# Side-chain swaps in a minibinder against dihydrofolate reductase

The target is dihydrofolate reductase from *Siphonobacter*: MKITLVAAMDEHRLIGNHGILPWPFLPNDHAHVERLIAGKKTIMGRKSYDTPDRIWSKAGNIVVTSQPNYQVDPGFLVMNSIDEALDYYKNEEEVMVLGGAQIYSETLPKAHVLELTLIHGQFKGDAYFPEFSTDVFELIHRQDHPQDDKHSVAYSFLTYQRR

The starting design is a helical minibinder of 84 residues: SRERRRVEGAFALLGRRLRSPAQREAAEILLEKVQENGQPRRVLQWVSDPDKQMILIPFFMYYGLSEAQARELFEELKAAVEAQ

Predicted starting complex, target first:
Amino acid sequence: MKITLVAAMDEHRLIGNHGILPWPFLPNDHAHVERLIAGKKTIMGRKSYDTPDRIWSKAGNIVVTSQPNYQVDPGFLVMNSIDEALDYYKNEEEVMVLGGAQIYSETLPKAHVLELTLIHGQFKGDAYFPEFSTDVFELIHRQDHPQDDKHSVAYSFLTYQRR
Amino acid sequence: SRERRRVEGAFALLGRRLRSPAQREAAEILLEKVQENGQPRRVLQWVSDPDKQMILIPFFMYYGLSEAQARELFEELKAAVEAQ
């Protein structure tokens, strides 16, 4: 089973500020993430689930939380750990991990691919994507996007593959 | 459902009362997201549950509101839901 992490981060690996993205809305990044997860199974944390802006797959989603009896909407399942979620998906060809910071930290040691959006800028916040080594992950694709009338910052789509 | 009608009524009332174009736009975005996800009861939970009240304020700020504007919009939405 291929495990792919999907995240957006700034140049210092910042991914969040008090539960929100630190940068303005980026519609092309939103669409990019939707294309990556289309038809795929997902794993996400509770905070990523319980927001109006959640990104999810019609193919199926697991919310990982330690909260007992956590209720979720149709199209979602609840598991109490990453290991439980990965075991449930063990026969899937690919699983997409949507974060947040704790979920990325727990899944990174098992990840095969990182689909990262690099936001070109420095922002303030309190949640980070875990450090990873380019001795472990090789950059195999980069696509740069400049600022435009709908994107107040430049950004790049990066694909890293475990060596 | 009763929950869906309540939420839709709250947004209709909110749309008539809000004077700030920025707050009105953020409220419209929230309604679109709630309708796309088919989960209007989440709005009722977010405005009433003490453990969930801080979900909407960051959401409104992400769509361009100051913290003060986001908190004001939250209270107006809560009042509109309670009026239903």

The site consists mostly of target loops. One, from Ile20 to Leu26, is hydrophobic. Another, from Asp50 to Trp56, places Pro52 between the acidic Asp50 and Asp53. Tyr49, His30 and the stretch from Gln71 to Asp73 complete the surface.

All structures and binding effects described here, however plausible, are computed rather than measured. Each trial modifies the baseline, the best design so far, and is compared with it.

## 1. K52R and Y63L

Incorporating K52R and Y63L is predicted to leave affinity about the same. The binder's Arg52 forms a salt bridge with target Asp50, which the lysine only grazed. Its Leu63, however, gives up the tyrosine's packing against target Phe25 and Asp53 and its hydrogen bond to Asp53. Gains and losses may cancel, or each may matter little. Neither swap is kept.

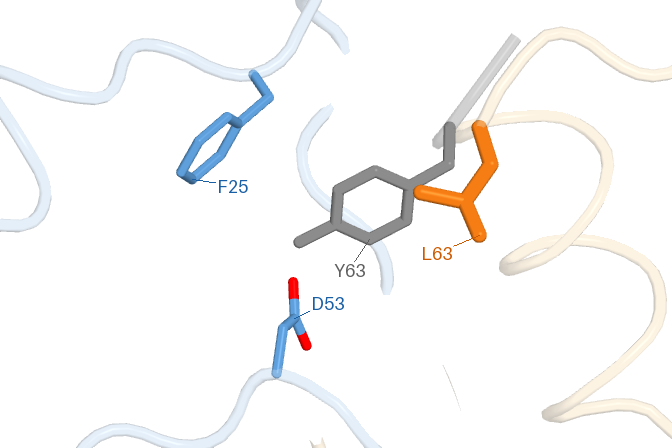
Y63L is shown beside target Phe25 and Asp53, with the old side chain gray, the new one orange and target residues blue. Here and below, any dashes link polar atoms that lie close in one sampled model; the text goes by what most predictions agree on, which may be fewer bonds.

## 2. E75R

In the E75R variant, the binder's modelled hold on the target is essentially unchanged. Neither side chain makes lasting contact with the target from this position on helix 5, which probably explains why the charge reversal is tolerated. Glu75 stays.

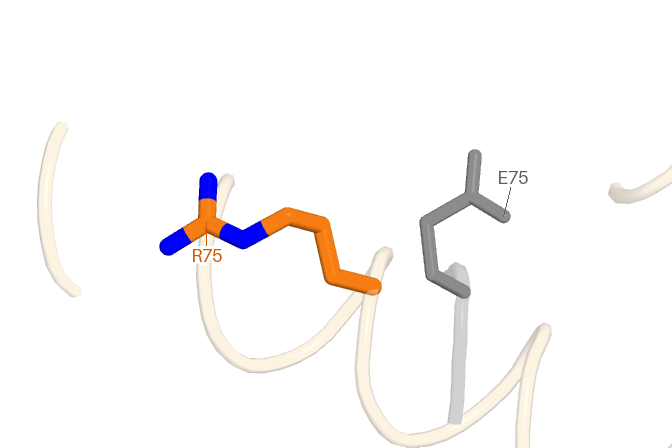
E75R is shown with no target residue near enough to draw.

## 3. K33R and L56E

With K33R and L56E, predicted binding deteriorates. In the baseline, binder Lys33 on helix 2 pairs with target Asp53, and binder Leu56 on helix 4 brushes target Pro52. The variant cannot be placed reliably on the target, so its contacts are unknown. A glutamate may be unwelcome near this acidic loop, but either swap could be responsible, and both are dropped.

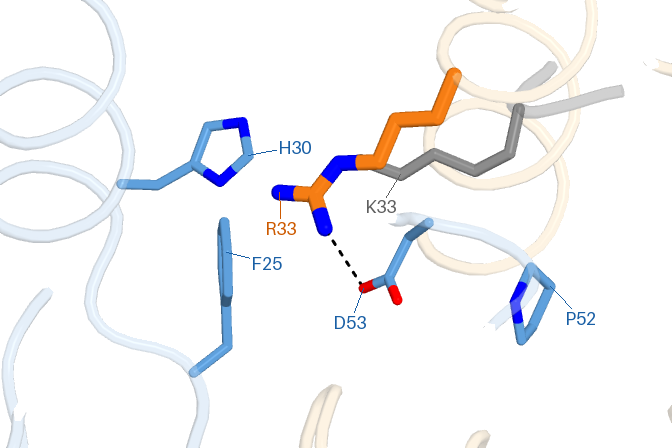
K33R is shown with target Phe25, His30, Pro52 and Asp53.

## 4. L30R

L30R yields a binder expected to grip the target less firmly than the baseline. Leu30, on binder helix 2, rests against target Pro52. The variant's position on the target is uncertain, though a charged side chain is plausibly a poorer partner for the nonpolar proline ring. Leu30 is retained.

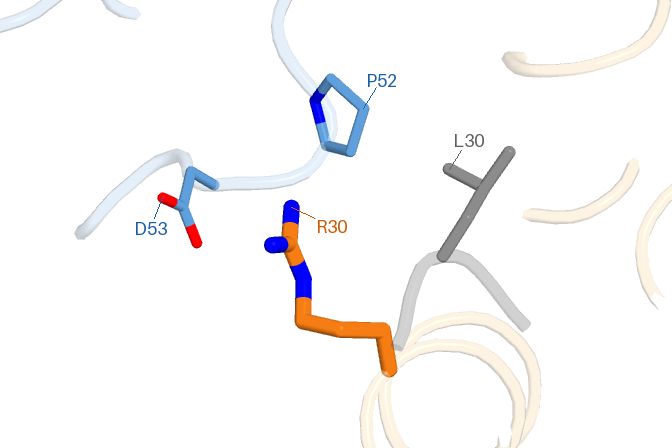
L30R, overlaid on the baseline's pose, is shown with target Pro52 and Asp53.

## 5. K52R

In the K52R variant, computed recognition of the target is about equal to the baseline's. The arginine in this binder loop again turns a glancing contact with target Asp50 into a salt bridge, perhaps one too exposed to water to add much. The swap is set aside. Comparison with trial 1 suggests that Y63L itself costs little.

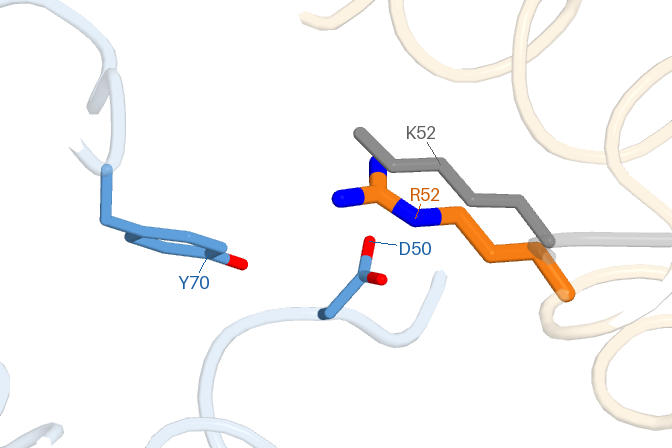
K52R is shown with target Asp50 and Tyr70.

## 6. R42Q and Y63R

R42Q and Y63R together are predicted to give a far better binder than the baseline. On binder helix 3, Arg42 bonded to target Tyr49 and Asp73 but lay close to the positive charge of target Arg54. The neutral Gln42 hydrogen-bonds to Tyr49 and Asp73 without that repulsion. On helix 4, Arg63 replaces the tyrosine's packing and hydrogen bond with a salt bridge to target Asp53. Binder Gln39 also gains a hydrogen bond to the backbone of target Thr51.

Better charge matching is a reasonable explanation, although neither swap is tested alone. Both enter the baseline.

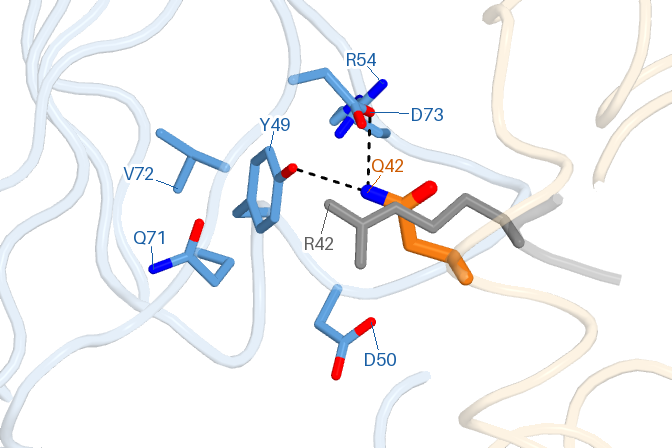
R42Q is shown with target Tyr49, Asp50, Arg54, Gln71, Val72 and Asp73.

## 7. N37M

Incorporating N37M is expected to reduce affinity. Asn37, on binder helix 2, hydrogen-bonds to target Trp56 and the backbone of target Pro52, while its own backbone bonds to target Arg54. Methionine lies against Pro52 and Arg54 but makes none of these bonds, and binder Gln42 loses its bond to target Asp73. Nonpolar contact seems a poor substitute for this polar network, and Asn37 stays.

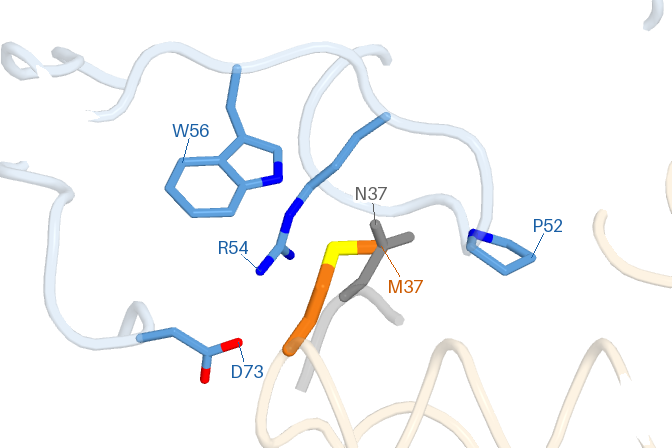
N37M is shown with target Pro52, Arg54, Trp56 and Asp73.

## 8. Y62R

With Y62R, modelled binding improves on the baseline. Tyr62, on binder helix 4, lay against target Pro24 and Phe25 and bonded to the Phe25 backbone. Arginine keeps contact with both, reaches target Leu21, hydrogen-bonds to the backbone of target Trp23 and forms a salt bridge with target Asp53. Binder Lys33 loses its own bridge to Asp53 and bonds to target His30.

Arginine probably suits this position because its hydrocarbon stem can line the hydrophobic loop while its charged tip meets the acidic one. The swap is carried forward.

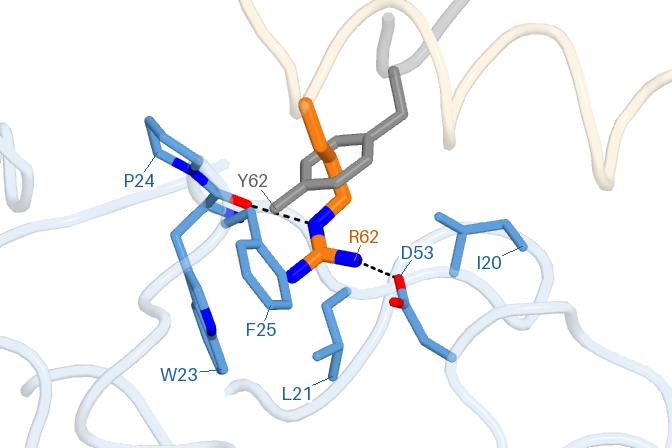
Y62R is shown with target Ile20, Leu21, Trp23, Pro24, Phe25 and Asp53.

## 9. G15R

G15R yields a binder predicted to grip the target more firmly. Neither residue has a stable target contact from this position on helix 1, although binder Lys33 returns from target His30 to Asp53. The contacts offer no direct explanation; replacing a flexible glycine may steady the helix. Arg15 joins the baseline.

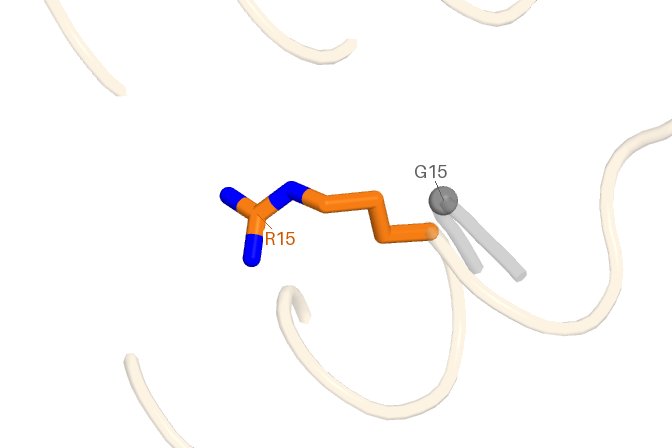
G15R is shown with no target residue within drawing distance.

## 10. E36R and G38S

In the variant with E36R and G38S, predicted recognition of the target roughly matches the baseline's. Binder Glu36 on helix 2 and Gly38 in the following loop only skim target Trp56 and Asp73, respectively, and their replacements make no persistent contact. Those marginal contacts appear dispensable. Neither swap is adopted.

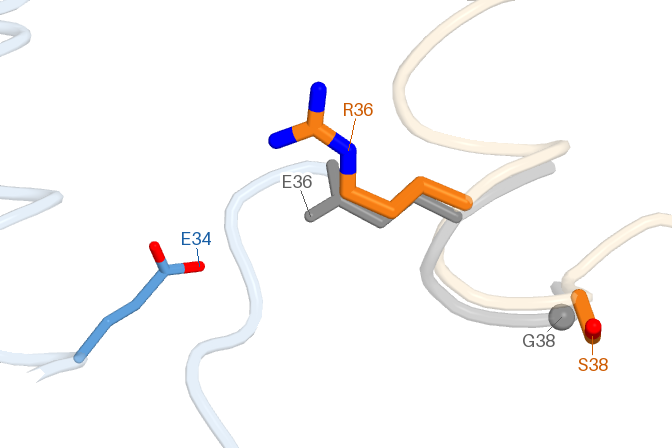
E36R and G38S are shown with target Glu34.

## 11. F59L

F59L is predicted to give a far poorer binder than the baseline. Phe59, on binder helix 4, lies across target Pro52 and Asp53, whereas leucine reaches only Pro52. Aromatic rings stack well on proline, and a smaller, branched side chain probably cannot supply the same flat surface. Phe59 is retained.

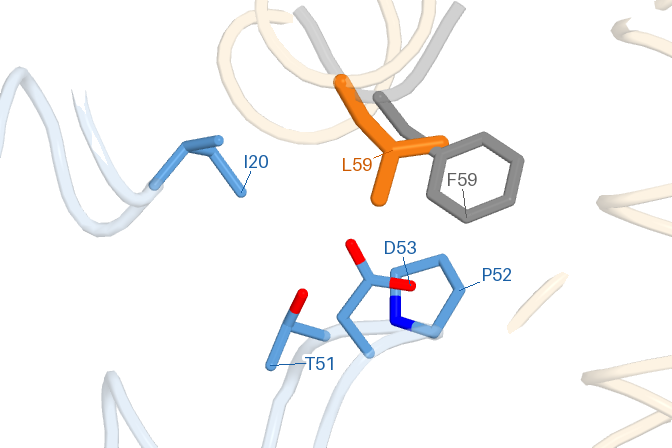
F59L is shown with target Ile20, Thr51, Pro52 and Asp53.

## 12. F59Y

Incorporating F59Y is expected to reduce affinity sharply. Tyrosine still covers target Pro52 and Asp53, but binder Lys33 loses its packing on the former and its salt bridge to the latter. The contacts only partly explain so large a loss; the added hydroxyl may crowd its neighbours or be costly to bury. An aromatic ring alone seems insufficient, and Phe59 again stays.

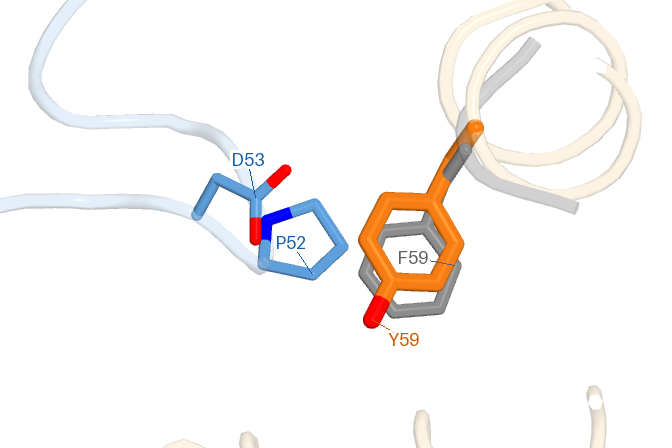
F59Y is shown with target Pro52 and Asp53.

## 13. E36G and L56F

In the variant with E36G and L56F, the binder's computed hold on the target is much weaker. Binder Gly36 grazes target Trp56 as the glutamate did, and binder Phe56 loses the leucine's faint contact with target Pro52. Such small changes do not account for the result. Glycine might loosen helix 2, or phenylalanine might disturb packing around helix 4. Both swaps are discarded.

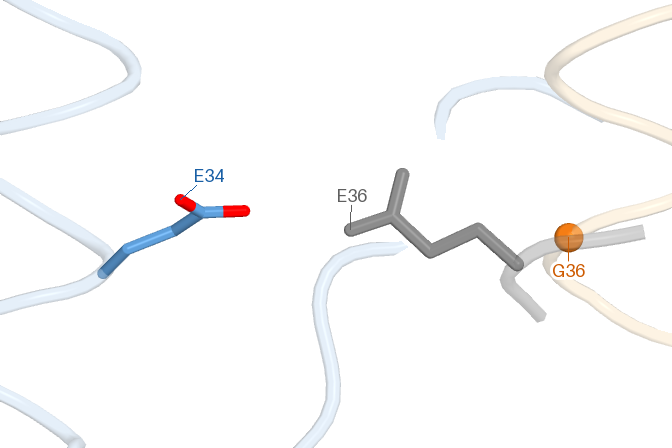
E36G is shown with target Glu34.

## 14. P58A

With P58A, predicted binding improves relative to the baseline. Proline and alanine both sit against target Ile20, so the contacts do not reveal the cause. Alanine favors helical structure and may stabilize binder helix 4, which carries Phe59, Arg62 and Arg63. The swap is kept.

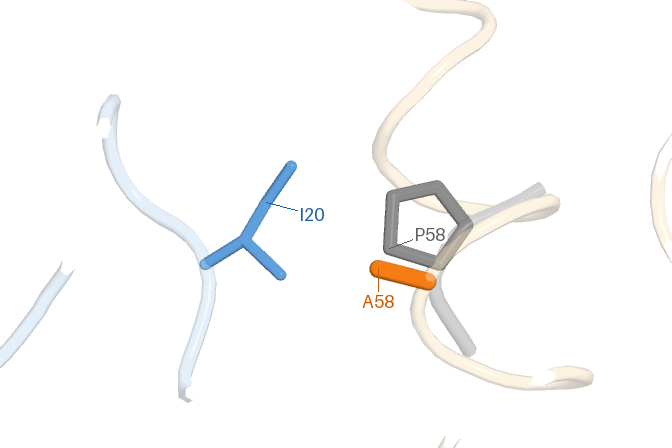
P58A is shown with target Ile20.

## 15. Q42S and I55R

Q42S with I55R yields a binder expected to grip the target far less firmly. Binder Ser42 keeps the glutamine's hydrogen bond to target Asp73 but exchanges target Tyr49 for Arg54. On binder helix 4, Ile55 only brushed target Asp50, Thr51 and Pro52; Arg55 forms a salt bridge with Asp50 but approaches the like charge of target Arg46. Binder Leu30 also leaves target Pro52, and binder Asn37 loses its hydrogen bonds to target Pro52 and Trp56.

These disruptions plausibly outweigh the new bridge, though they cannot be assigned to one swap. The baseline stands.

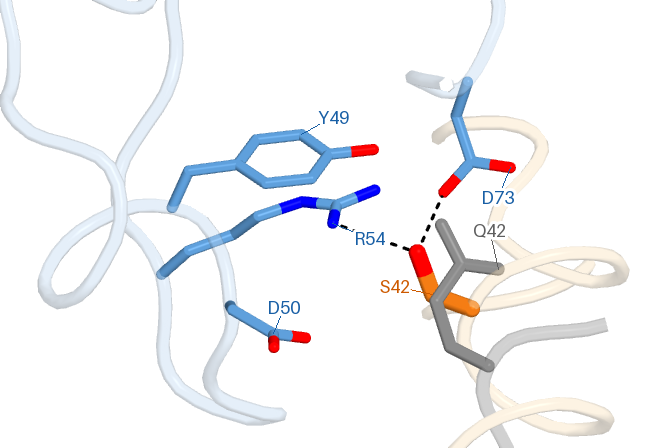
Q42S is shown with target Tyr49, Asp50, Arg54 and Asp73.

## The final design and the target's preferences

The best design carries G15R, R42Q, P58A, Y62R and Y63R, and is predicted to bind far better than the starting design: SRERRRVEGAFALLRRRLRSPAQREAAEILLEKVQENGQPRQVLQWVSDPDKQMILIAFFMRRGLSEAQARELFEELKAAVEAQ

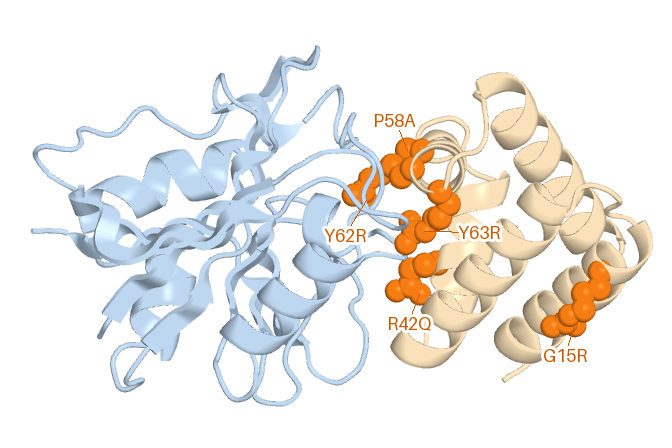
The final complex is shown with the target pale blue, the binder pale orange and the side chains that differ from the start as orange spheres.

The predictions favor a binder that surrounds target Pro52 with hydrophobic side chains, here Leu30, Trp46 and Phe59, with phenylalanine strongly preferred over leucine or tyrosine at position 59. Beside this patch, they favor neutral amides at binder positions 37 and 42, which hydrogen-bond to the target's Pro52 backbone, Trp56, Tyr49 and Asp73. Arginines at binder positions 62 and 63 both cover target Phe25 and pair with target Asp53, although the gain with Arg63 is seen only alongside Gln42. Helix-forming residues at binder positions 15 and 58 are also favored, possibly because they support the fold.

The predictions argue against arginine at binder position 30 and against trading the hydrogen bonds of binder Asn37 for nonpolar bulk. They also give little reason to add a salt bridge to target Asp50 for its own sake, particularly if it brings like charges together or comes with lost contacts around target Pro52.